A glutamate on a loop of the bacterial biotin attachment protein lies among several side chains of the 92-residue minibinder designed against it. All structures and binding effects described here are computed estimates, which only experiment could confirm.

Target sequence: MAEFTMVLPQYGMGMQDGEIVRWLKQPGDAVEEGENLVEVEAAKTTVEVPSPVSGTLLRIIAGEGETIDVREPIAVIETG

Starting binder: SEEALEEAIERLRERYLKDFEPEILEAARRLLRRVFDRVRSIEDLRSPEIRRALYYAFYGEALGYSDEEVEQILSLEGGDEVLEIFEEVLRQ

This is the structural model for those sequences.
């Protein structure tokens, strides 16, 4: 089995960070590629961020209320 | 064709970047066009070289994953959804 580090994607050309609003999945949950895992607020918009891979959510790096820079780690997904 | 490329990009946006600004894919579009220009038939999408180029353009450039993470995605069984979108568009 392998660990995949999920990052915060850039939502817009001027976006530098986003705030974690709430996690829609919890450690231990199965997740599918394309399934929304977390709500993030950037600028005036709340968006849902989908998993880039299928697997099991191992741990949350960026907790609710944290502001995370784009392309920085937010969760670890176990694959394989 | 350019219409097929734009359809594929829109489907990628809808599945992975819904509610994102369309311009976020601008740099990736340039790379995706370069790959798309090399595809003569749907069988070319099965080429490891073409698959790799698509994944680096989308997961790397558009979504911001590192080379290591893109390689992990490429190694996953069943992680072919991006490829399937391009196949579907080309099959039309």

That glutamate is target E33, approached by binder R15, Y16, Y59 and E81. The binder's F20, E21, E23 and I24 cover the target loop from P9 to M13, while its Y65, E69, Q72 and I73 gather around target F4 on a strand. Every substitution is in the binder, and each mutant is compared with the working design, the best found up to that point.

## Mutant 1

For R15→Q + E21→K + Y59→R, the predicted strength of binding shrinks. No reliable bound arrangement emerges. Originally, binder R15 and Y59 hydrogen-bond to target E33, and the E21 backbone pairs with target Y11. Any of the substitutions could be responsible, and the starting design stays.

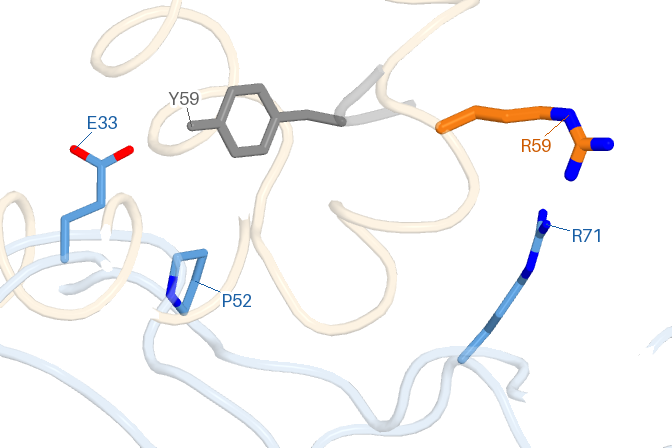
Y59→R, overlaid on the earlier pose near target E33, P52 and R71, with the old side chain gray, the new one orange and target residues blue. In every panel, a dashed line is a polar contact in that particular model; a bond that most other predictions lack is treated as absent in the text.

## Mutant 2

Relative to the working design, R15→I seems to leave predicted complex formation about unchanged. Isoleucine in helix 1 cannot make arginine's hydrogen bond to the target E33 backbone and only grazes the surface. New contacts from binder E21 and I24 to target M13 may compensate. R15 is retained.

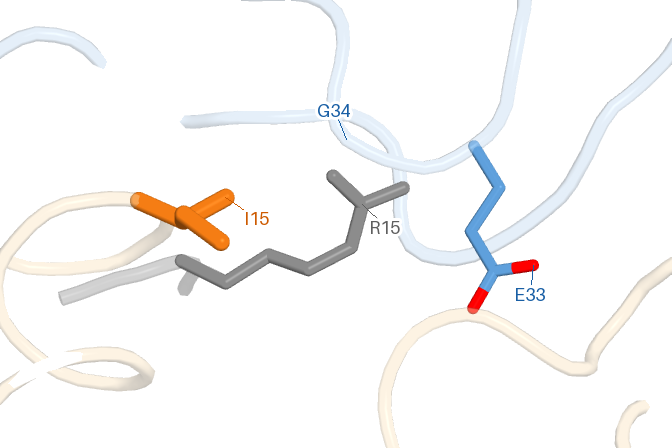
R15→I beside target E33 and G34.

## Mutant 3

Benchmarked against the working design, Y16→N ranks lower for predicted binding. The helix 1 tyrosine rests on target E33 and hydrogen-bonds to it, whereas the mutant cannot be placed with confidence. Asparagine is probably too short and polar to replace the ring, so Y16 stays.

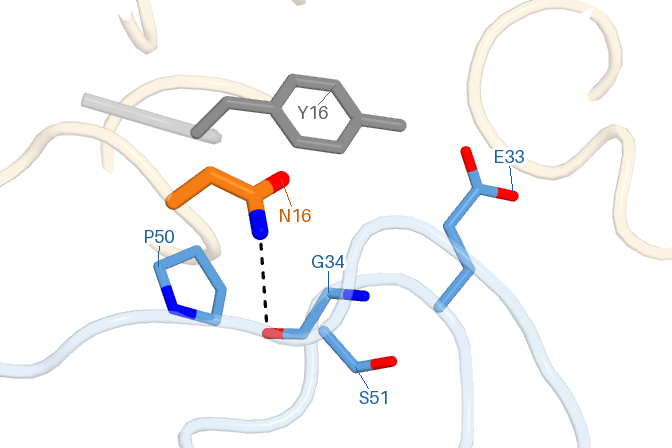
Y16→N near target E33, G34, P50 and S51.

## Mutant 4

Next to the working design, F20→E is expected to bind the target worse. Its pose is uncertain. From a binder loop, F20 lies against target P9, Q10 and Y11, and a carboxylate is presumably a poor partner for the proline and tyrosine rings. F20 is kept.

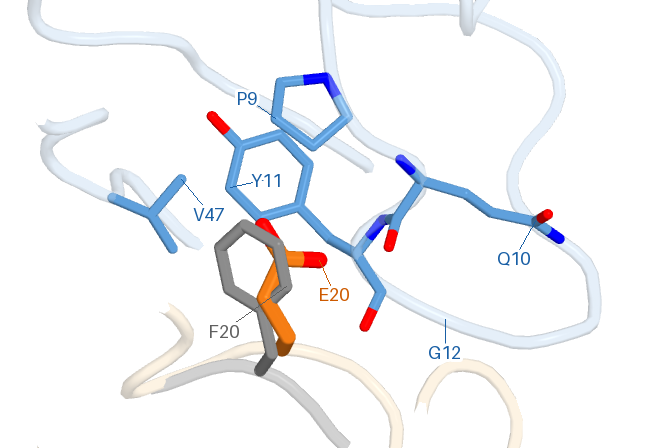
F20→E, overlaid on the earlier pose near target P9, Q10 and Y11.

## Mutant 5

For E69→Q + I73→L + E81→R, the computed strength of binding grows. In helix 5, positions 69 and 73 still press on target F4, and the glutamine amide adds a hydrogen bond to the target T5 backbone. In helix 6, E81 places a negative charge beside target E33; arginine instead forms a salt bridge with target E32 and a hydrogen bond to the E33 backbone. Better charge matching plausibly helps, though no substitution is tested alone. This becomes the working design.

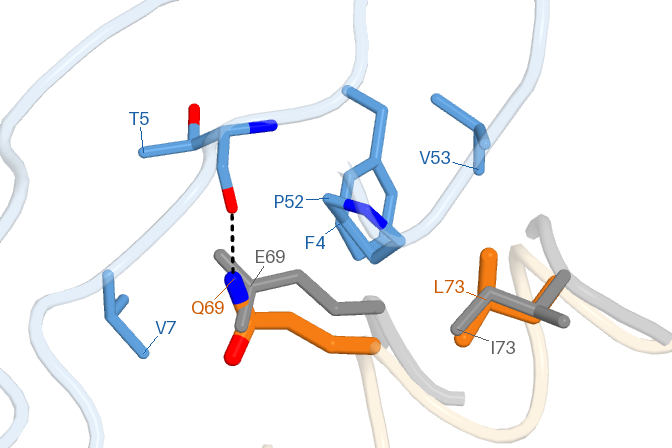
E69→Q and I73→L near target F4, T5 and V53.

## Mutant 6

E77→P + G79→A + E87→A is predicted to favor complex formation. None of these binder positions touches the target steadily before or after, so contacts do not explain the gain. Proline and alanine might stiffen the loop leading into helix 6. All are carried forward.

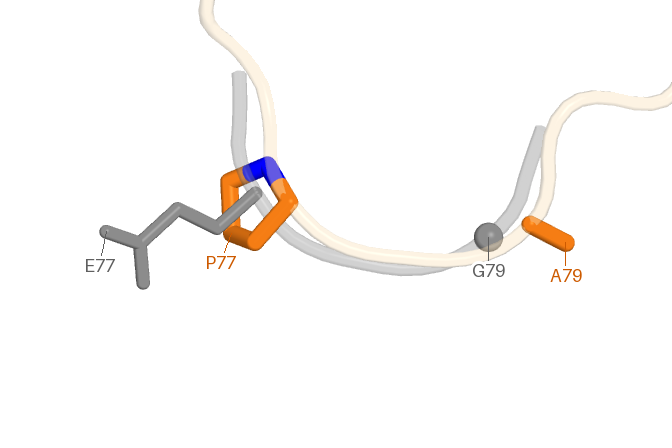
G79→A and E77→P, with no target residue close enough to be drawn.

## Mutant 7

L76→D ranks above the working design for predicted binding. The loop leucine leans on target V53, whereas aspartate lies against target T79 and hydrogen-bonds to it. Nearby, binder G78 gains a backbone hydrogen bond with target S54, and the binder D80 backbone bonds to target E33. The shorter, polar residue may let this loop settle closer. D76 is adopted.

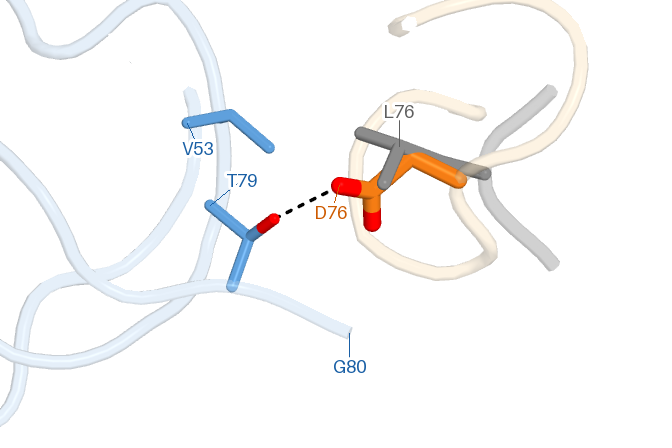
L76→D near target V53, T79 and G80.

## Mutant 8

Y16→F + I24→M is modelled to bind the target better. By this stage Y16 rests on target E33 and G34 without a hydrogen bond, and phenylalanine keeps that packing. In helix 2, methionine covers target Q10, G12 and M13, as isoleucine does. With the partners unchanged, a subtler improvement in fit is possible. The pair joins the working design.

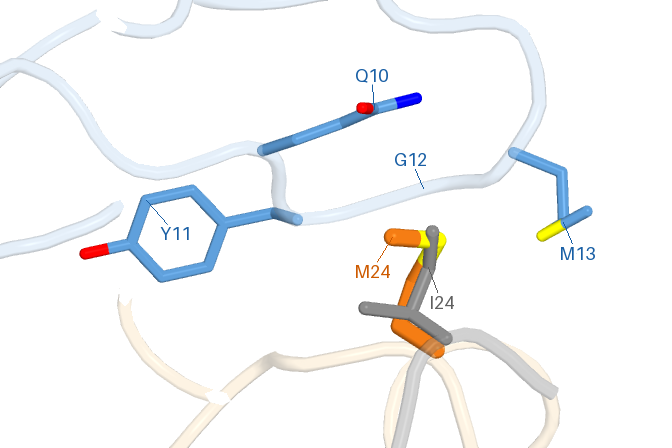
I24→M against target Q10, G12 and M13.

## Mutant 9

For F16→L + Q72→D, the predicted strength of binding shrinks sharply. Leucine still reaches target E33 but not G34, and neighboring binder R15 loses its hold on both. The shorter aspartate, unable to donate a hydrogen bond, gives up Q72's link to the target E3 backbone. Either change could be costly, and neither is kept.

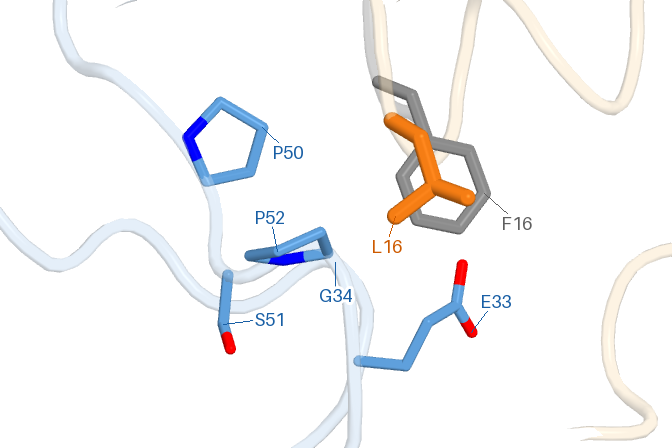
F16→L near target E33, G34 and P52.

## Mutant 10

Y59→F + L63→F + D80→T seems, in the model, to disfavor complex formation. In helix 4, F59 lacks the hydroxyl that bonds to target E33 and rests on target P52 instead, while F63 stays marginal to the interface. Binder T80 removes a negative charge near target E33 and hydrogen-bonds to it. These mixed changes leave the cause unclear, and the mutant is set aside.

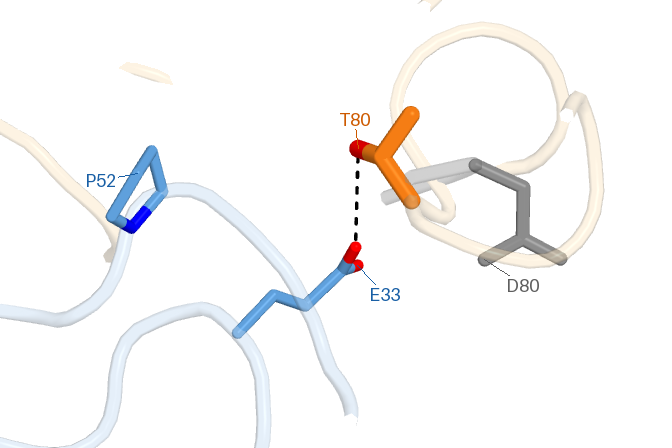
D80→T near target E33 and P52.

## Mutant 11

Against the working design, E21→I + G64→D + D76→W ranks far lower for predicted binding. Tryptophan spreads over target A2 to F4, V53, E78 and T79, and binder D64 forms a salt bridge with target R71. However, I21 loses the backbone pairing with target Y11, and binder D19, E23 and M24 shed contacts with the same loop. Gains in one region apparently fail to offset losses in another, so nothing is adopted.

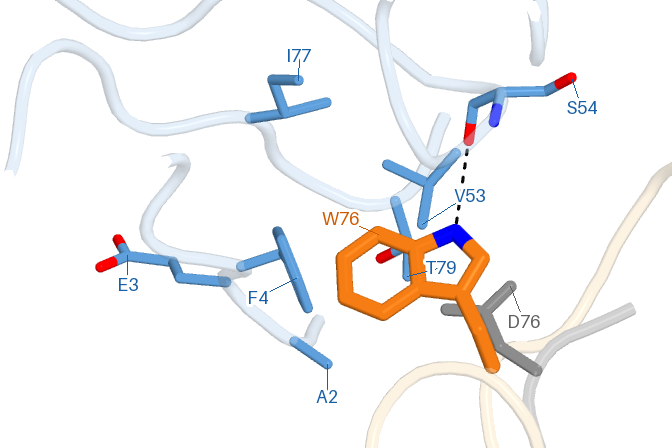
D76→W among target A2, E3, F4, V53, S54 and T79.

## Mutant 12

D19→G + D80→R is expected to bind the target better than the working design. Glycine gives up most of the loop aspartate's contact with target Y11 and V47, and binder Y59 loses its hydrogen bond to target E33. R80 keeps its backbone bond to E33 while replacing a repelling charge with an attracting one. Electrostatics may outweigh the losses, although glycine could also relax its loop. Both are carried forward.

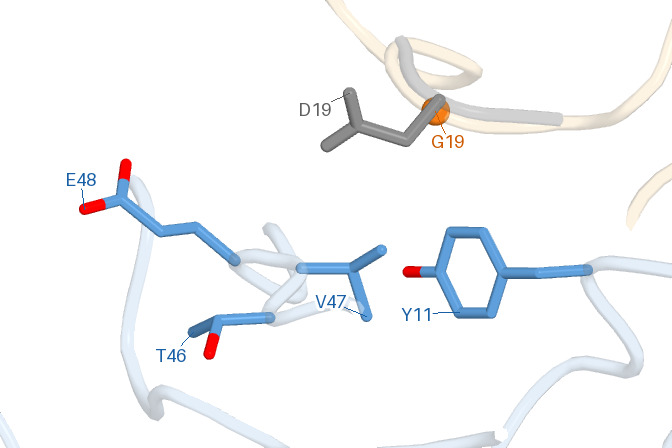
D19→G near target Y11 and V47.

## Mutant 13

For F16→E + D76→W, the computed strength of binding falls steeply. The model finds no dependable pose. Glutamate would put a negative charge where the binder's ring meets target E33, and tryptophan removes the aspartate that bonds to target T79. The working design stands.

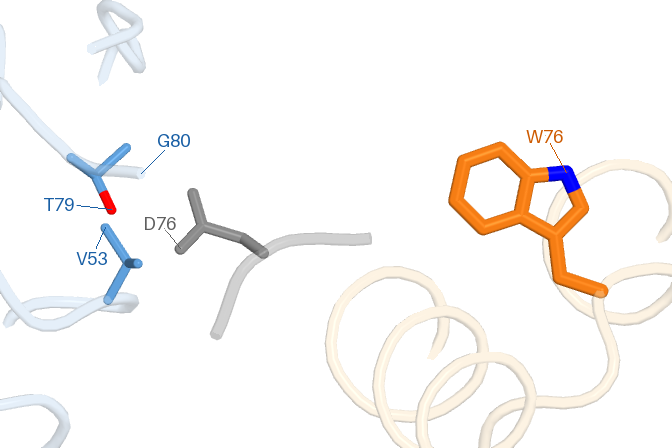
D76→W, overlaid on the earlier pose near target V53, T79 and G80.

## Mutant 14

Relative to the working design, M24→Y + R81→K is predicted to disfavor complex formation. Lysine preserves arginine's charge and its contacts with target E33. Tyrosine adds a hydrogen bond to the target Q10 backbone, but both it and binder E23 lose touch with target M13. That loss may matter more than the new bond, and the pair is dropped.

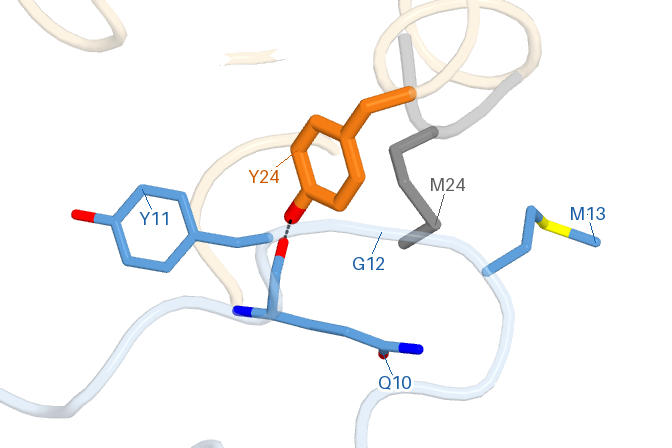
M24→Y beside target Q10, G12 and M13.

## Mutant 15

M24→F ranks far below the working design for predicted binding. The ring touches target Q10, Y11 and M13 but no longer G12. Together with the tyrosine mutant, this suggests that a rigid aromatic group follows the target loop less well than an aliphatic chain. M24 stays.

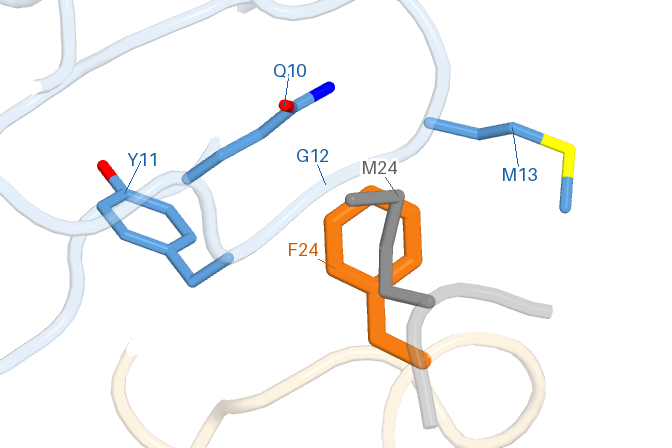
M24→F beside target Q10, Y11, G12 and M13.

## Mutant 16

F16→K + K18→E + D76→E is modelled to bind the target much worse. Its placement is too uncertain to assign contacts. Binder K18 only brushes target Y11, so likelier causes are the loss of the ring against target E33 and G34, or the longer acid facing target T79. None is retained.

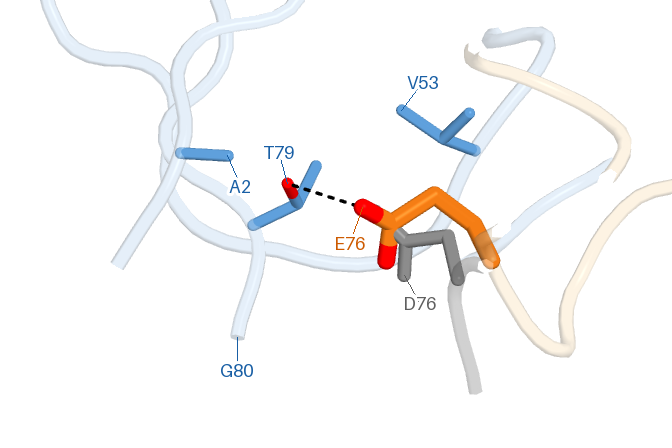
D76→E near target A2, V53, T79 and G80.

## Mutant 17

For R15→H + F16→M, the predicted strength of binding shrinks. Histidine loses the hydrogen bond to the target E33 backbone. Methionine touches target E33 and P52 but leaves G34, while binder Y59 regains its bond to E33. Since position 15 tolerates isoleucine in an earlier design, the missing phenyl ring is the stronger suspect. The working design is unchanged.

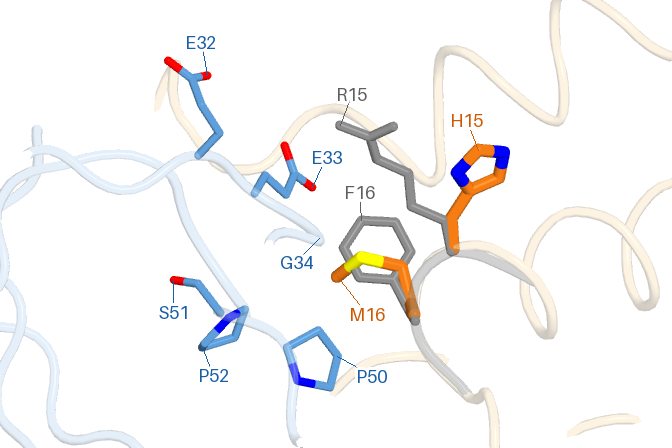
F16→M and R15→H near target E33, G34, P50 and P52.

## Mutant 18

K18→R + D76→S seems to leave computed complex formation roughly unaffected. Serine loses the hydrogen bond to target T79, while the loop arginine gains one to target N36 and binder Q72 settles against target F4. The effects may cancel, and the mutant is not adopted.

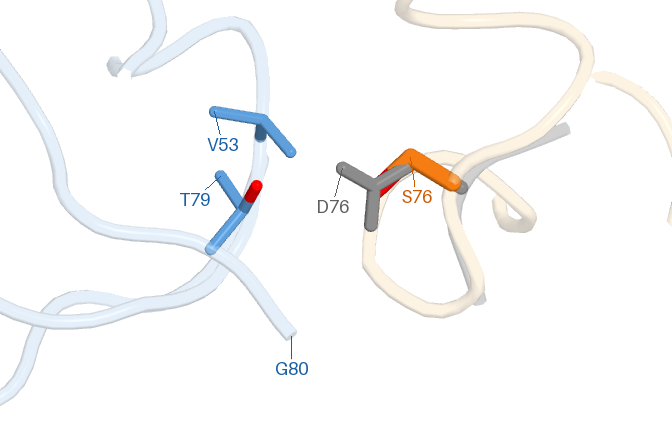
D76→S near target V53 and T79.

## Mutant 19

Benchmarked against the working design, Y65→E + D76→N + G78→E ranks far lower for predicted binding. No convincing complex forms in the model. From a loop, binder Y65 covers target F4, M6, V7 and P52 and hydrogen-bonds to the V7 backbone; glutamate suits this nonpolar patch poorly. Replacing binder G78 and D76 could also disturb their bonds to target S54 and T79. The mutant is discarded.

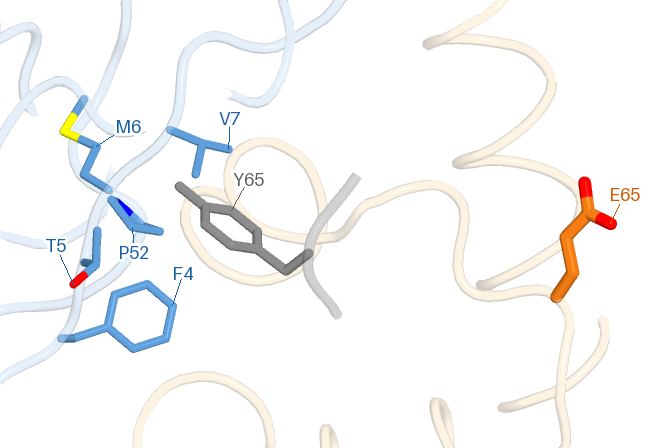
Y65→E, overlaid on the earlier pose near target F4, M6, V7 and P52.

## What the target asks of a binder

The best design is mutant 12, which also carries the substitutions of mutants 5 through 8. It ranks far above the start for predicted binding, with a confidently modelled interface.

Final binder: SEEALEEAIERLRERFLKGFEPEMLEAARRLLRRVFDRVRSIEDLRSPEIRRALYYAFYGEALGYSDEQVEQLLSDPGARRVLEIFAEVLRQ

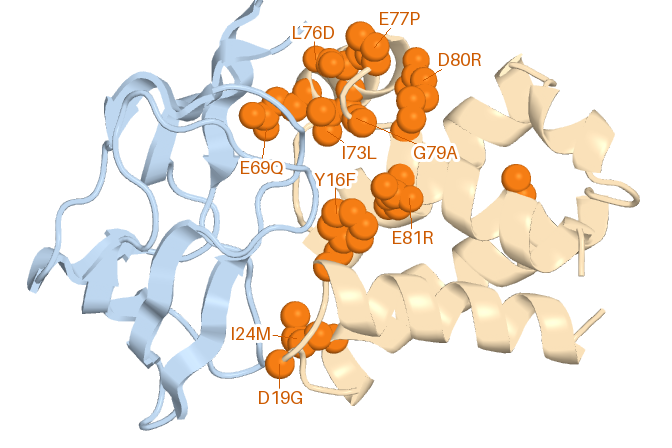
The final complex, with the target pale blue, the binder pale orange and the side chains that differ from the start as orange spheres.

Around target E33 and G34, the predictions favor an aromatic ring at binder position 16 and positive rather than negative charge at 80 and 81. Position 15 is more forgiving. Along the target's P9 to M13 loop, they favor phenylalanine at binder 20, backbone pairing from 21, and an aliphatic chain such as methionine at 24.

On the nonpolar patch around target F4, the preferred design uses binder Y65 and L73 for packing, with Q69 and Q72 hydrogen-bonding to the strand's backbone. Near target T79 and S54, it uses a short aspartate at binder 76 and glycine at 78. Many of these preferences are inferred from combined substitutions.

The predictions argue against an acid at binder 20, an aromatic ring at 24 and, less directly, nonaromatic residues at 16, an acid at 65 and tryptophan at 76. They also caution against adding contacts that come at the expense of those on the target's P9 to M13 loop.